# Minibinder design against Plasmodiidae prefoldin subunit 4

Target, prefoldin subunit 4: MGDIKQNKYDLGLDMTVDDQKKIGKFTNLHYKEPLYEHKIKMMKENIMNIDSSIDEVSLAFDSNDIMLNIGDCFFKFDLDYIEEHLEDRKSEELANLNEMELEYKTKLNEKQKLKTELYAKFGNRIDLN

Starting binder: MSEEEEILEEIKEIIRKKAKDKKAEKIILSIFEHFMKIKDELVEEDDDDEIPFKIWVKIFVKMVLSEINEDEAEEILEFLD

Modelled complex:
Amino acid sequence: MGDIKQNKYDLGLDMTVDDQKKIGKFTNLHYKEPLYEHKIKMMKENIMNIDSSIDEVSLAFDSNDIMLNIGDCFFKFDLDYIEEHLEDRKSEELANLNEMELEYKTKLNEKQKLKTELYAKFGNRIDLN
Amino acid sequence: MSEEEEILEEIKEIIRKKAKDKKAEKIILSIFEHFMKIKDELVEEDDDDEIPFKIWVKIFVKMVLSEINEDEAEEILEFLD
């Protein structure tokens, strides 16, 4: 007669140090996954806010009425500086976002690989959800 | 003794009391102790996103211990609440 309770204890005997390291790495990646998602979402929202600011400055340039006096010339020069600053800020934030997304994809791939390996060995004797 | 060390000792005591036999006790304690060490090995310097201690322990209990000994797992989870 097979004994189901003995199989549970045999699961503990079959778990090597390398298996425990894989479980630990999976656990860390699984916990941090929503943290990465939140950071990426916030970066995307910041870029959208920068784009909106660039659009506002660009619309201020569209009026021929601005070209009527010397004060307008200084105001237009300040808007050019602001627009260039915003574009530089956007480029920096896009580079940061690309780096974060690449790191996130790498961690997701590692997590999925670990999940596949652990389920291949232990089946439903562990719960990775 | 730190709060974390006190929690670890209480969990080990639950494992000792609830293990089906001495062989199971030794195996579960060995796996538990090594799993706690793995957390330390995964911590990066300046990592503000480190998994909280209690969450790490709860994951071990739910993922591994629940499949080995449900009575131990339930008592440890109740203790951690």

All structures and binding effects here are predictions from computer-modelled interfaces, not measurements.

## Round 1: L8A, L42V, D49N, S66P

Binder Leu42, in helix 2, packs against target Gly24, Lys25 and Asn28. Loop residue Asp49 touches target Leu35 and pairs with Lys39. Leu8 and Ser66 make no steady contact.

Relative to the starting binder, these swaps greatly weaken the predicted association, and none is kept. No reliable complex emerges. Asn49 removes a charge and proline may disrupt helix 3, but the effects cannot be separated.

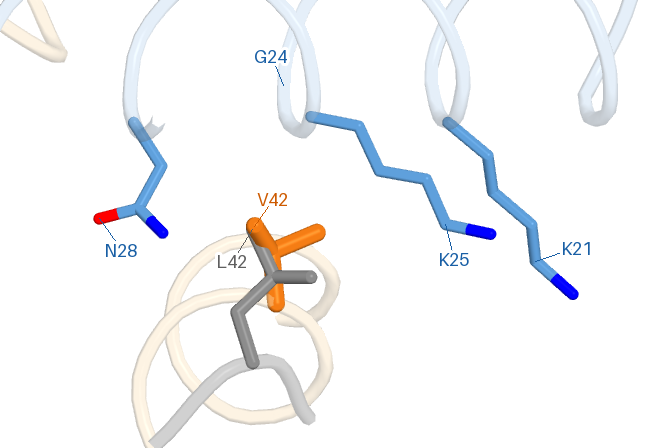
L42V beside target Gly24, Lys25 and Asn28, with the old side chain gray, the new one orange and target residues blue. The close-ups each come from a single predicted structure, whose polar contacts are dashed; the text counts only contacts that most of the models share.

## Round 2: V64I, E67L

In binder helix 3, Val64 rests on target Met15, and Glu67 on Arg125.

The variant is predicted to enhance affinity and becomes the current lead. The binder shifts: Ile64 adds target Ile23, and Leu67 adds Leu13, while both keep their old partners. Extra hydrophobic packing is the likely reason, though neither swap is tested alone.

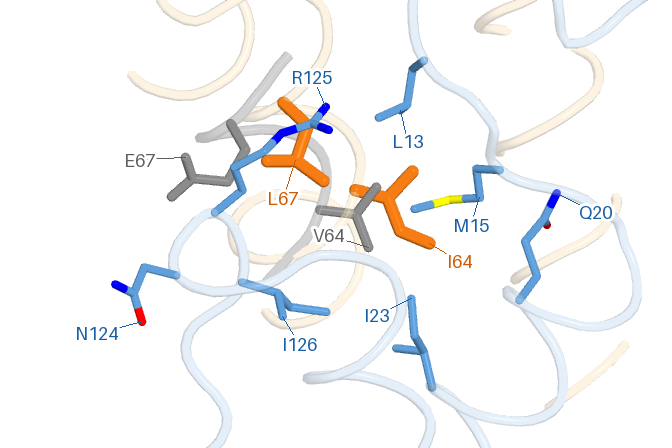
E67L and V64I near target Leu13, Met15, Ile23 and Arg125.

## Round 3: K26R, H34V, L42A, L67Y

Binder His34 touches target Val17 and hydrogen-bonds to Gln20. Leu42 covers target Gly24 and Lys25, Leu67 meets Leu13 and Arg125, and Lys26 has no regular partner.

This binder is expected to bind far more weakly than the current lead and is dropped. Its placement is uncertain. Alanine offers little packing surface, and tyrosine may crowd position 67.

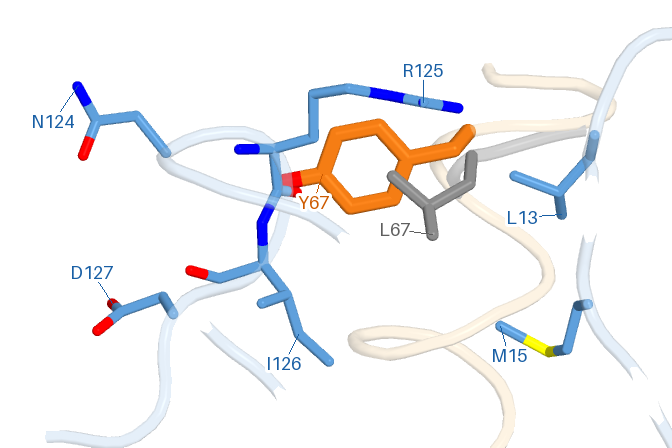
L67Y, laid onto the earlier pose, near target Leu13, Met15 and Arg125.

## Round 4: S30T, I38K, I51L, I68V

Binder Ile38 lies against target Gln20 and Lys21, Ile51 against Tyr31, and Ile68 against Leu11 and Leu13. Ser30 makes no lasting contact.

Under these swaps, predicted binding is much worse, with no dependable bound structure, so the lead stays. One suspect is Lys38, which would put a positive charge beside target Lys21.

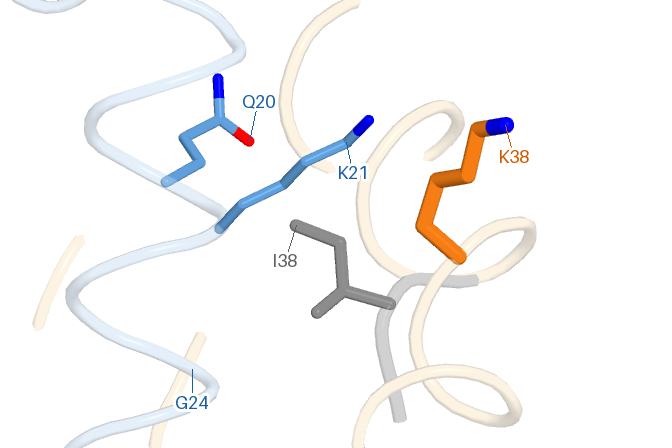
I38K, laid onto the earlier pose, beside target Gln20, Lys21 and Gly24.

## Round 5: I51M, M63L, L67E

Binder Ile51 contacts target Tyr31, Met63 sits against Ile23 and Leu128, and Leu67 touches Leu13 and Arg125.

Introducing these swaps sharply decreases predicted affinity, and they are discarded. The model cannot place the binder reliably. Glu67 merely restores the starting residue, so the reshaped side chains at 51 and 63 may contribute.

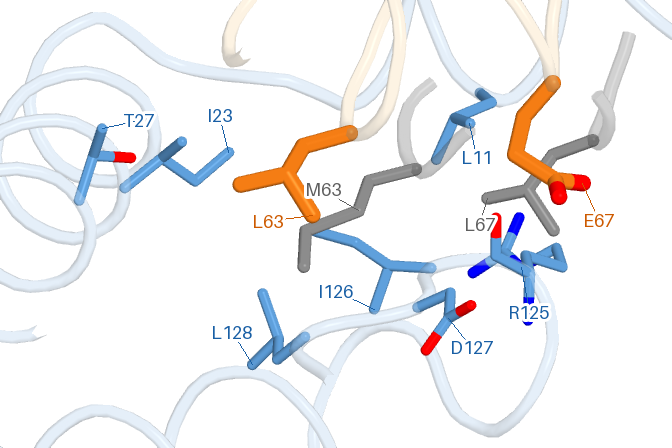
M63L and L67E near target Ile23, Arg125 and Leu128.

## Round 6: F35Y, E50A

Phe35, in binder helix 2, packs against target Ile23 and Gly24. Loop residue Glu50 only grazes target Tyr31.

Relative to the current lead, the pair weakens the modelled association and is not kept. Tyr35 retains target Ile23 and hydrogen-bonds to Thr27 but leaves Gly24, while Ala50 has no steady partner. The binder shifts, and Ile64 and Leu67 lose target Met15 and Leu13. Accommodating the hydroxyl may cost more packing than its bond repays.

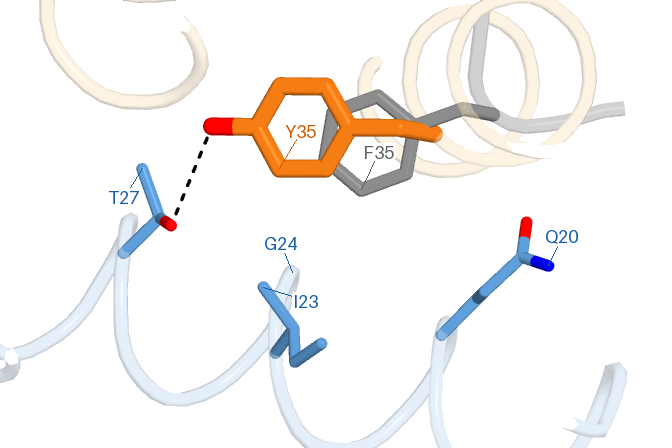
F35Y near target Ile23, Gly24 and Thr27.

## Round 7: K26Y, D47G, I51M, M63L

Binder Asp47 forms a salt bridge with target Lys32. Ile51 touches target Tyr31, Met63 touches Ile23 and Leu128, and Lys26 lacks a steady contact.

The variant is predicted to reduce affinity heavily and is set aside. Gly47 loses the bridge, though binder Asp46 takes it over. Met51 keeps target Tyr31, Leu63 trades Leu128 for Ile126, and Tyr26 stays unengaged. Binder Phe35 and Trp56 lose target Ile23 and Thr27, suggesting disturbed central packing. I51M and M63L also appear together in round 5.

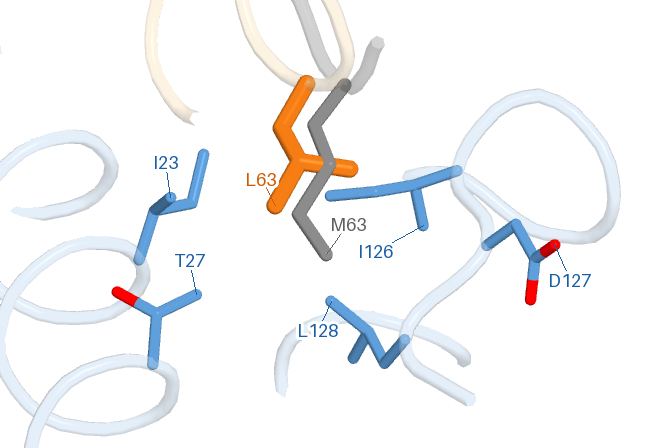
M63L near target Ile23, Ile126 and Leu128.

## Round 8: I27A, L42N, D49Q, L67I

Binder Ile27 packs on target Leu11, Leu42 on Gly24 and Lys25, and Leu67 on Leu13 and Arg125. Asp49 contacts target Leu35 and pairs with Lys39.

This binder should bind much more weakly than the current lead, according to the prediction, and goes no further. No trustworthy pose is found. It plausibly suffers from giving up both hydrophobic surface and a charge pair.

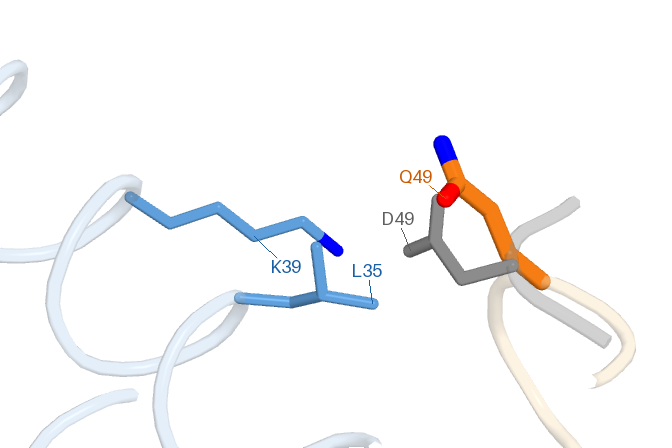
D49Q beside target Leu35 and Lys39.

## Round 9: I27F, I31T, E41L, I51F

Binder Ile27, Ile31 and Ile51 rest on target Leu11, Tyr9 and Tyr31, respectively. Glu41 brushes target Lys21.

With these swaps, computed binding is far worse, and the lead is unchanged. The binding mode is unresolved. The two new rings may be too bulky for sites that held isoleucine.

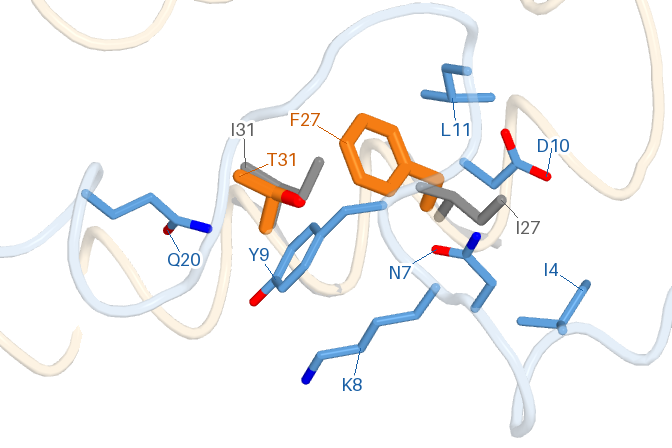
I27F and I31T, laid onto the earlier pose, near target Tyr9, Leu11 and Gln20.

## Round 10: E41N, L42V, D49Q

Binder Glu41 sits at the edge of target Lys21, Leu42 covers Gly24 and Lys25, and Asp49 meets Leu35 and Lys39.

Introducing the three swaps greatly lowers predicted affinity, leaving no credible complex, and none carries forward. Like round 1, this shortens residue 42 and neutralizes residue 49. Losing two acids near target lysines may weaken electrostatic attraction.

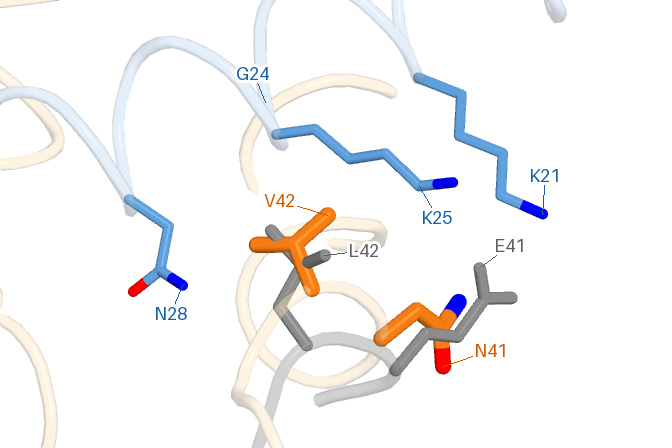
L42V and E41N near target Lys21, Gly24, Lys25 and Asn28.

## Round 11: K23L, I55V

Binder Lys23, in helix 2, touches target Ile4. Ile55, in helix 3, packs against target Tyr31.

Relative to the current lead, the pair severely weakens the predicted association and is dropped. The model settles on no reliable arrangement. Valine may be too short to cover the tyrosine ring, although K23L could equally be responsible.

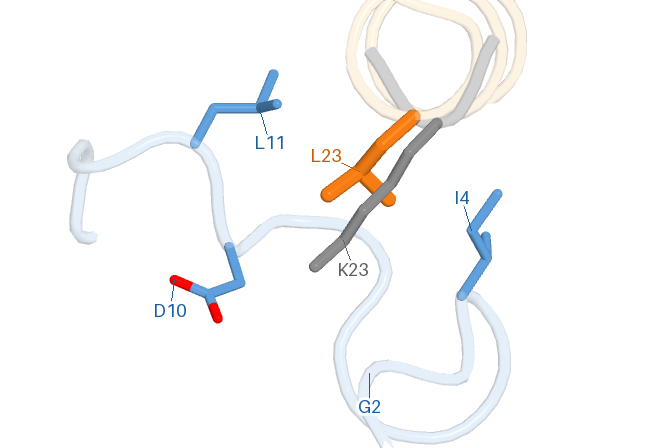
K23L, laid onto the earlier pose, near target Ile4, Asp10 and Leu11.

## Round 12: K26R, H34N, D47G, M63V

Binder His34 contacts target Val17 and Gln20, Asp47 pairs with Lys32, and Met63 packs on Ile23 and Leu128. Lys26 has no consistent partner.

The variant is roughly affinity-neutral in the prediction, so the lead stays. Asn34 only skims its partners, Arg26 and Gly47 make no steady contact, and Val63 meets target Ile23 and Ile126. As the binder shifts, its Ile27, Ile31 and Asp46 gain target Leu13, Gln20 and Asn28, perhaps offsetting the losses. Neither the His34 hydrogen bond nor the Asp47 bridge appears essential.

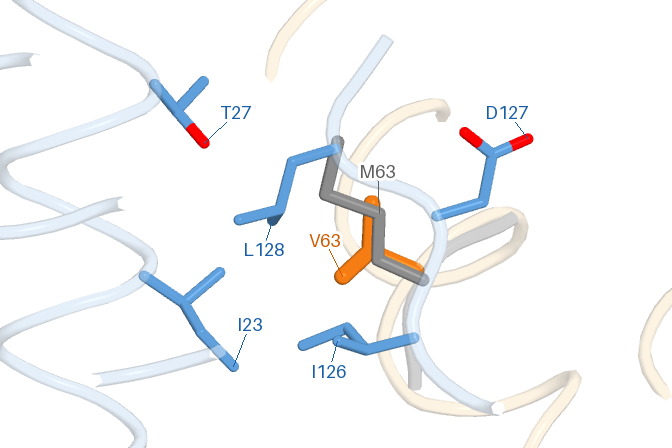
M63V near target Ile23, Ile126 and Leu128.

## Round 13: I27D, I38T, L42E, P52G

Along binder helix 2, Ile27 touches target Leu11, Ile38 touches Gln20 and Lys21, and Leu42 touches Gly24 and Lys25. Loop residue Pro52 lies on target Tyr31.

This binder is predicted to bind far more weakly than the current lead and is discarded. No convincing pose remains. Three hydrophobic contacts turn polar, probably eroding the binding face, while glycine may loosen the loop.

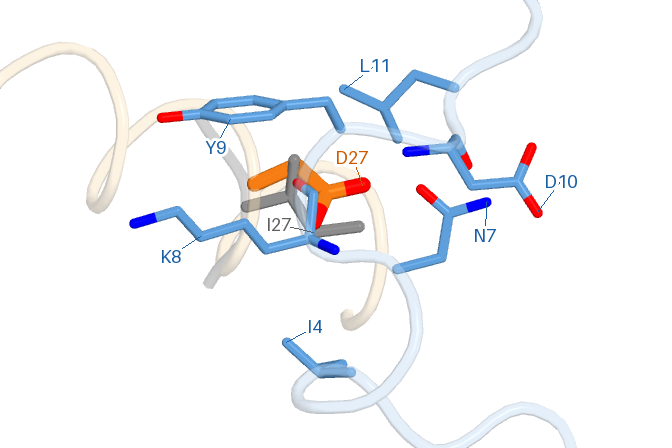
I27D, laid onto the earlier pose, near target Tyr9, Asp10 and Leu11.

## Round 14: K23F, L42I, I55V

Binder Lys23 contacts target Ile4, Leu42 contacts Gly24 and Lys25, and Ile55 contacts Tyr31.

Under these swaps, modelled binding is much worse and the placement uncertain, so the lead stands. As in round 11, I55V accompanies a hydrophobic residue at 23. Either shared feature could explain the drop without implicating L42I.

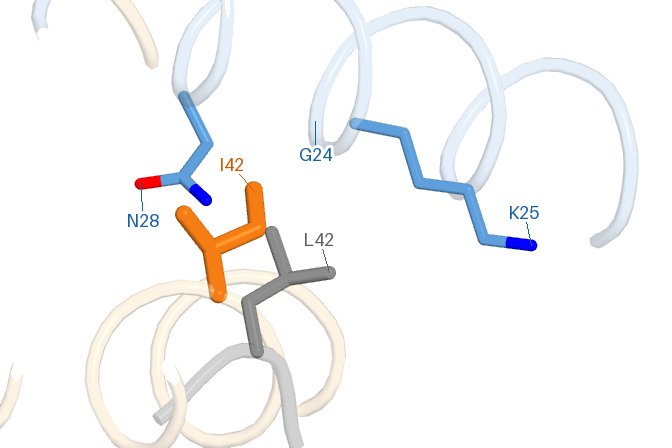
L42I beside target Gly24, Lys25 and Asn28.

## Round 15: A24Q, I31F, M63F

Binder Ala24 grazes target Leu11, Ile31 rests on Tyr9, and Met63 on Ile23 and Leu128.

Introducing these swaps markedly decreases computed affinity, and they are not kept. Gln24 brushes target Tyr9, Phe31 moves to Gly12, and Phe63 adds Asp127. The binder shifts, breaking its Asp49 bridge to target Lys39 and its Glu44 bridge to Lys107. The larger side chains may push it out of register.

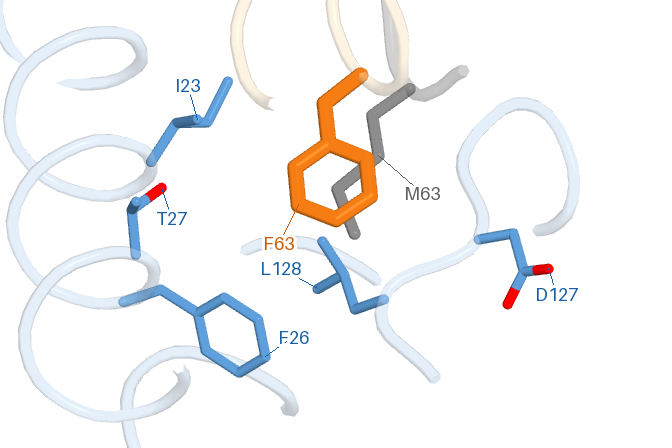
M63F near target Ile23, Asp127 and Leu128.

## Round 16: I27L, I31V, L42F, E50D

Binder Ile27 meets target Leu11, Ile31 meets Tyr9, and Leu42 covers Gly24 and Lys25. Glu50 lightly touches target Tyr31.

Relative to the current lead, the set greatly weakens the predicted association and is dropped. There is no reliable structure to inspect. Three swaps are conservative, casting some suspicion on Phe42, whose ring may not fit against the target helix.

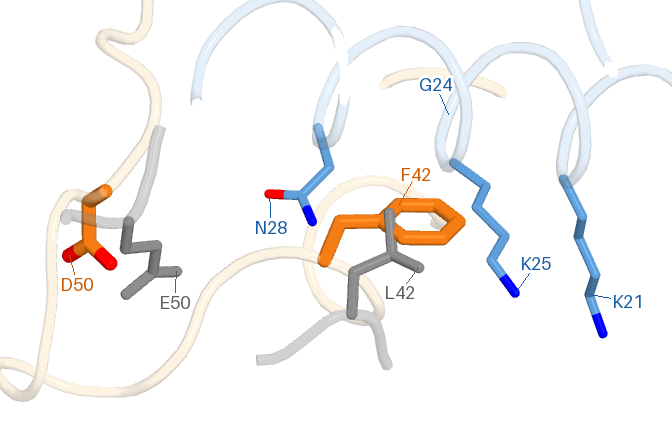
L42F and E50D, with target Lys21, Gly24, Lys25 and Asn28.

## Round 17: I31Q, W56F, L67E, E72L

Binder Ile31 packs on target Tyr9, Trp56 on Gly24 and Thr27, and Leu67 on Leu13 and Arg125. Glu72, in helix 4, has no steady contact.

The variant is predicted to be about affinity-neutral and does not replace the lead. Gln31 skims target Leu13 and Gln20, Phe56 keeps only Gly24, Glu67 keeps only Leu13, and Leu72 remains unengaged. The thinner contacts do not explain the tie, but L67E is evidently tolerable in this combination.

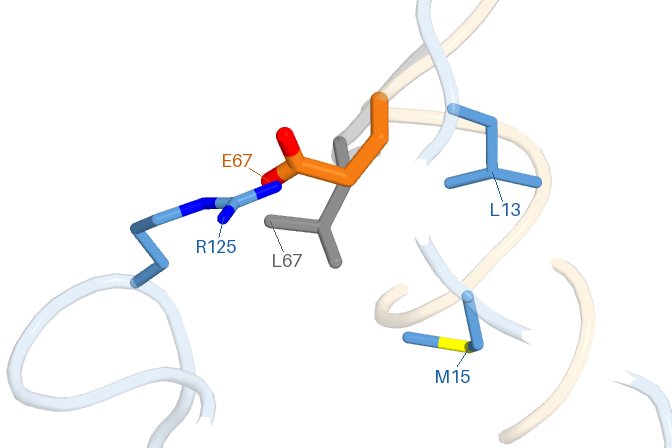
L67E near target Leu13, Met15 and Arg125.

## Round 18: E33D, L42I, I51V, I59S

Binder Leu42 covers target Gly24 and Lys25, Ile51 touches Tyr31, and Ile59, in helix 3, rests on Thr27. Glu33 has no regular partner.

This binder is predicted to bind far more strongly than the current lead and takes its place. Ile42 and Val51 both add target Asn28, Ser59 hydrogen-bonds to Thr27 while still packing on it, and Asp33 stays unengaged. Binder Met63 gains target Phe26 and Ile126, and Leu67 gains Phe122. Smaller residues at 51 and 59 may let the helices seat more closely, though no swap can claim sole credit.

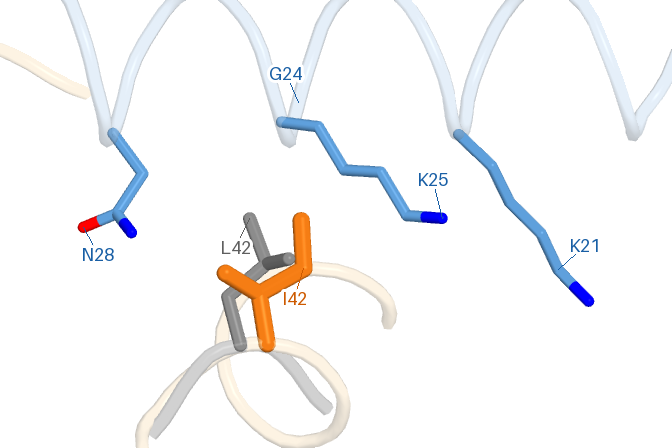
L42I beside target Gly24, Lys25 and Asn28.

## Round 19: I31K, H34N, M63V

Binder Ile31 now only grazes target Leu11 and Gln20. His34 touches target Val17 and hydrogen-bonds to Gln20, while Met63 packs on Ile23, Phe26, Ile126 and Leu128.

With these swaps, predicted binding is better, and the variant becomes the current lead. Lys31 hydrogen-bonds to the backbone of target Leu13 and Met15, packs on Leu13 and Gln20, and makes a backbone hydrogen bond with Gln20. Asn34 makes only light contact, and Val63 keeps all its partners but Phe26. H34N and M63V belong to round 12's neutral variant, which suggests that lysine's reach and amino group drive the gain, although the background differs.

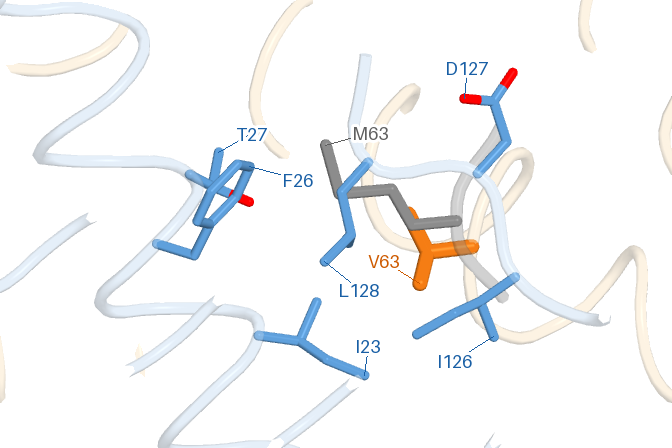
M63V near target Ile23, Phe26, Ile126 and Leu128.

## The best design and what the target wants

The best design carries V64I and E67L from round 2, E33D, L42I, I51V and I59S from round 18, and I31K, H34N and M63V from round 19. Its interface is confidently modelled, and its predicted binding is far stronger than the starting binder's.

Final binder: MSEEEEILEEIKEIIRKKAKDKKAEKIILSKFDNFMKIKDEIVEEDDDDEVPFKIWVKSFVKVILSLINEDEAEEILEFLD

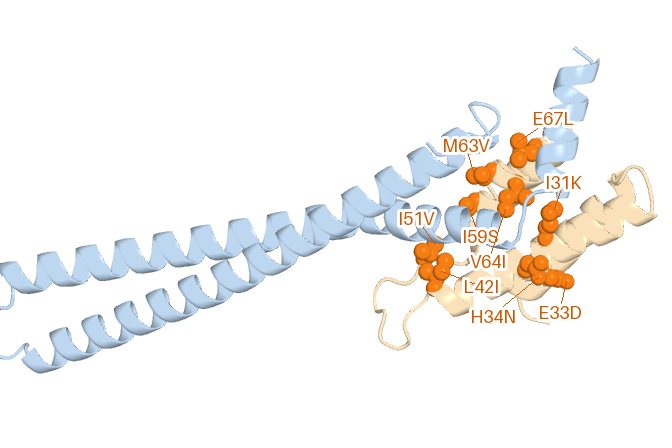
The final complex, with the target pale blue, the binder pale orange and side chains that differ from the start as orange spheres.

The predictions favor a hydrophobic face along the target helix from Gln20 to Tyr31. Binder Phe35, Ile38, Ile42 and Trp56 cover its middle, while Val51, Pro52 and Ile55 surround target Tyr31. Compact aliphatic residues at binder positions 63, 64, 67 and 68 engage target Leu13, Met15, Ile23, Ile126 and Leu128.

Polar groups are favored where they have a partner: binder Lys31 at the backbone of target Leu13 and Met15, Ser59 at target Thr27, and Asp49 at target Lys39. Binder Asp47 and Glu70 also pair with target Lys32 and Lys8, though Asp47 seems replaceable.

The predictions argue against polar residues at binder positions 38 and 42, new aromatic rings at 31, 42, 51 or 63, tyrosine at 35, shortening Ile55 and neutralizing Asp49. Every swap is tested in combination, so these are cautions rather than isolated effects: L42I appears in both a large predicted loss and a large predicted gain.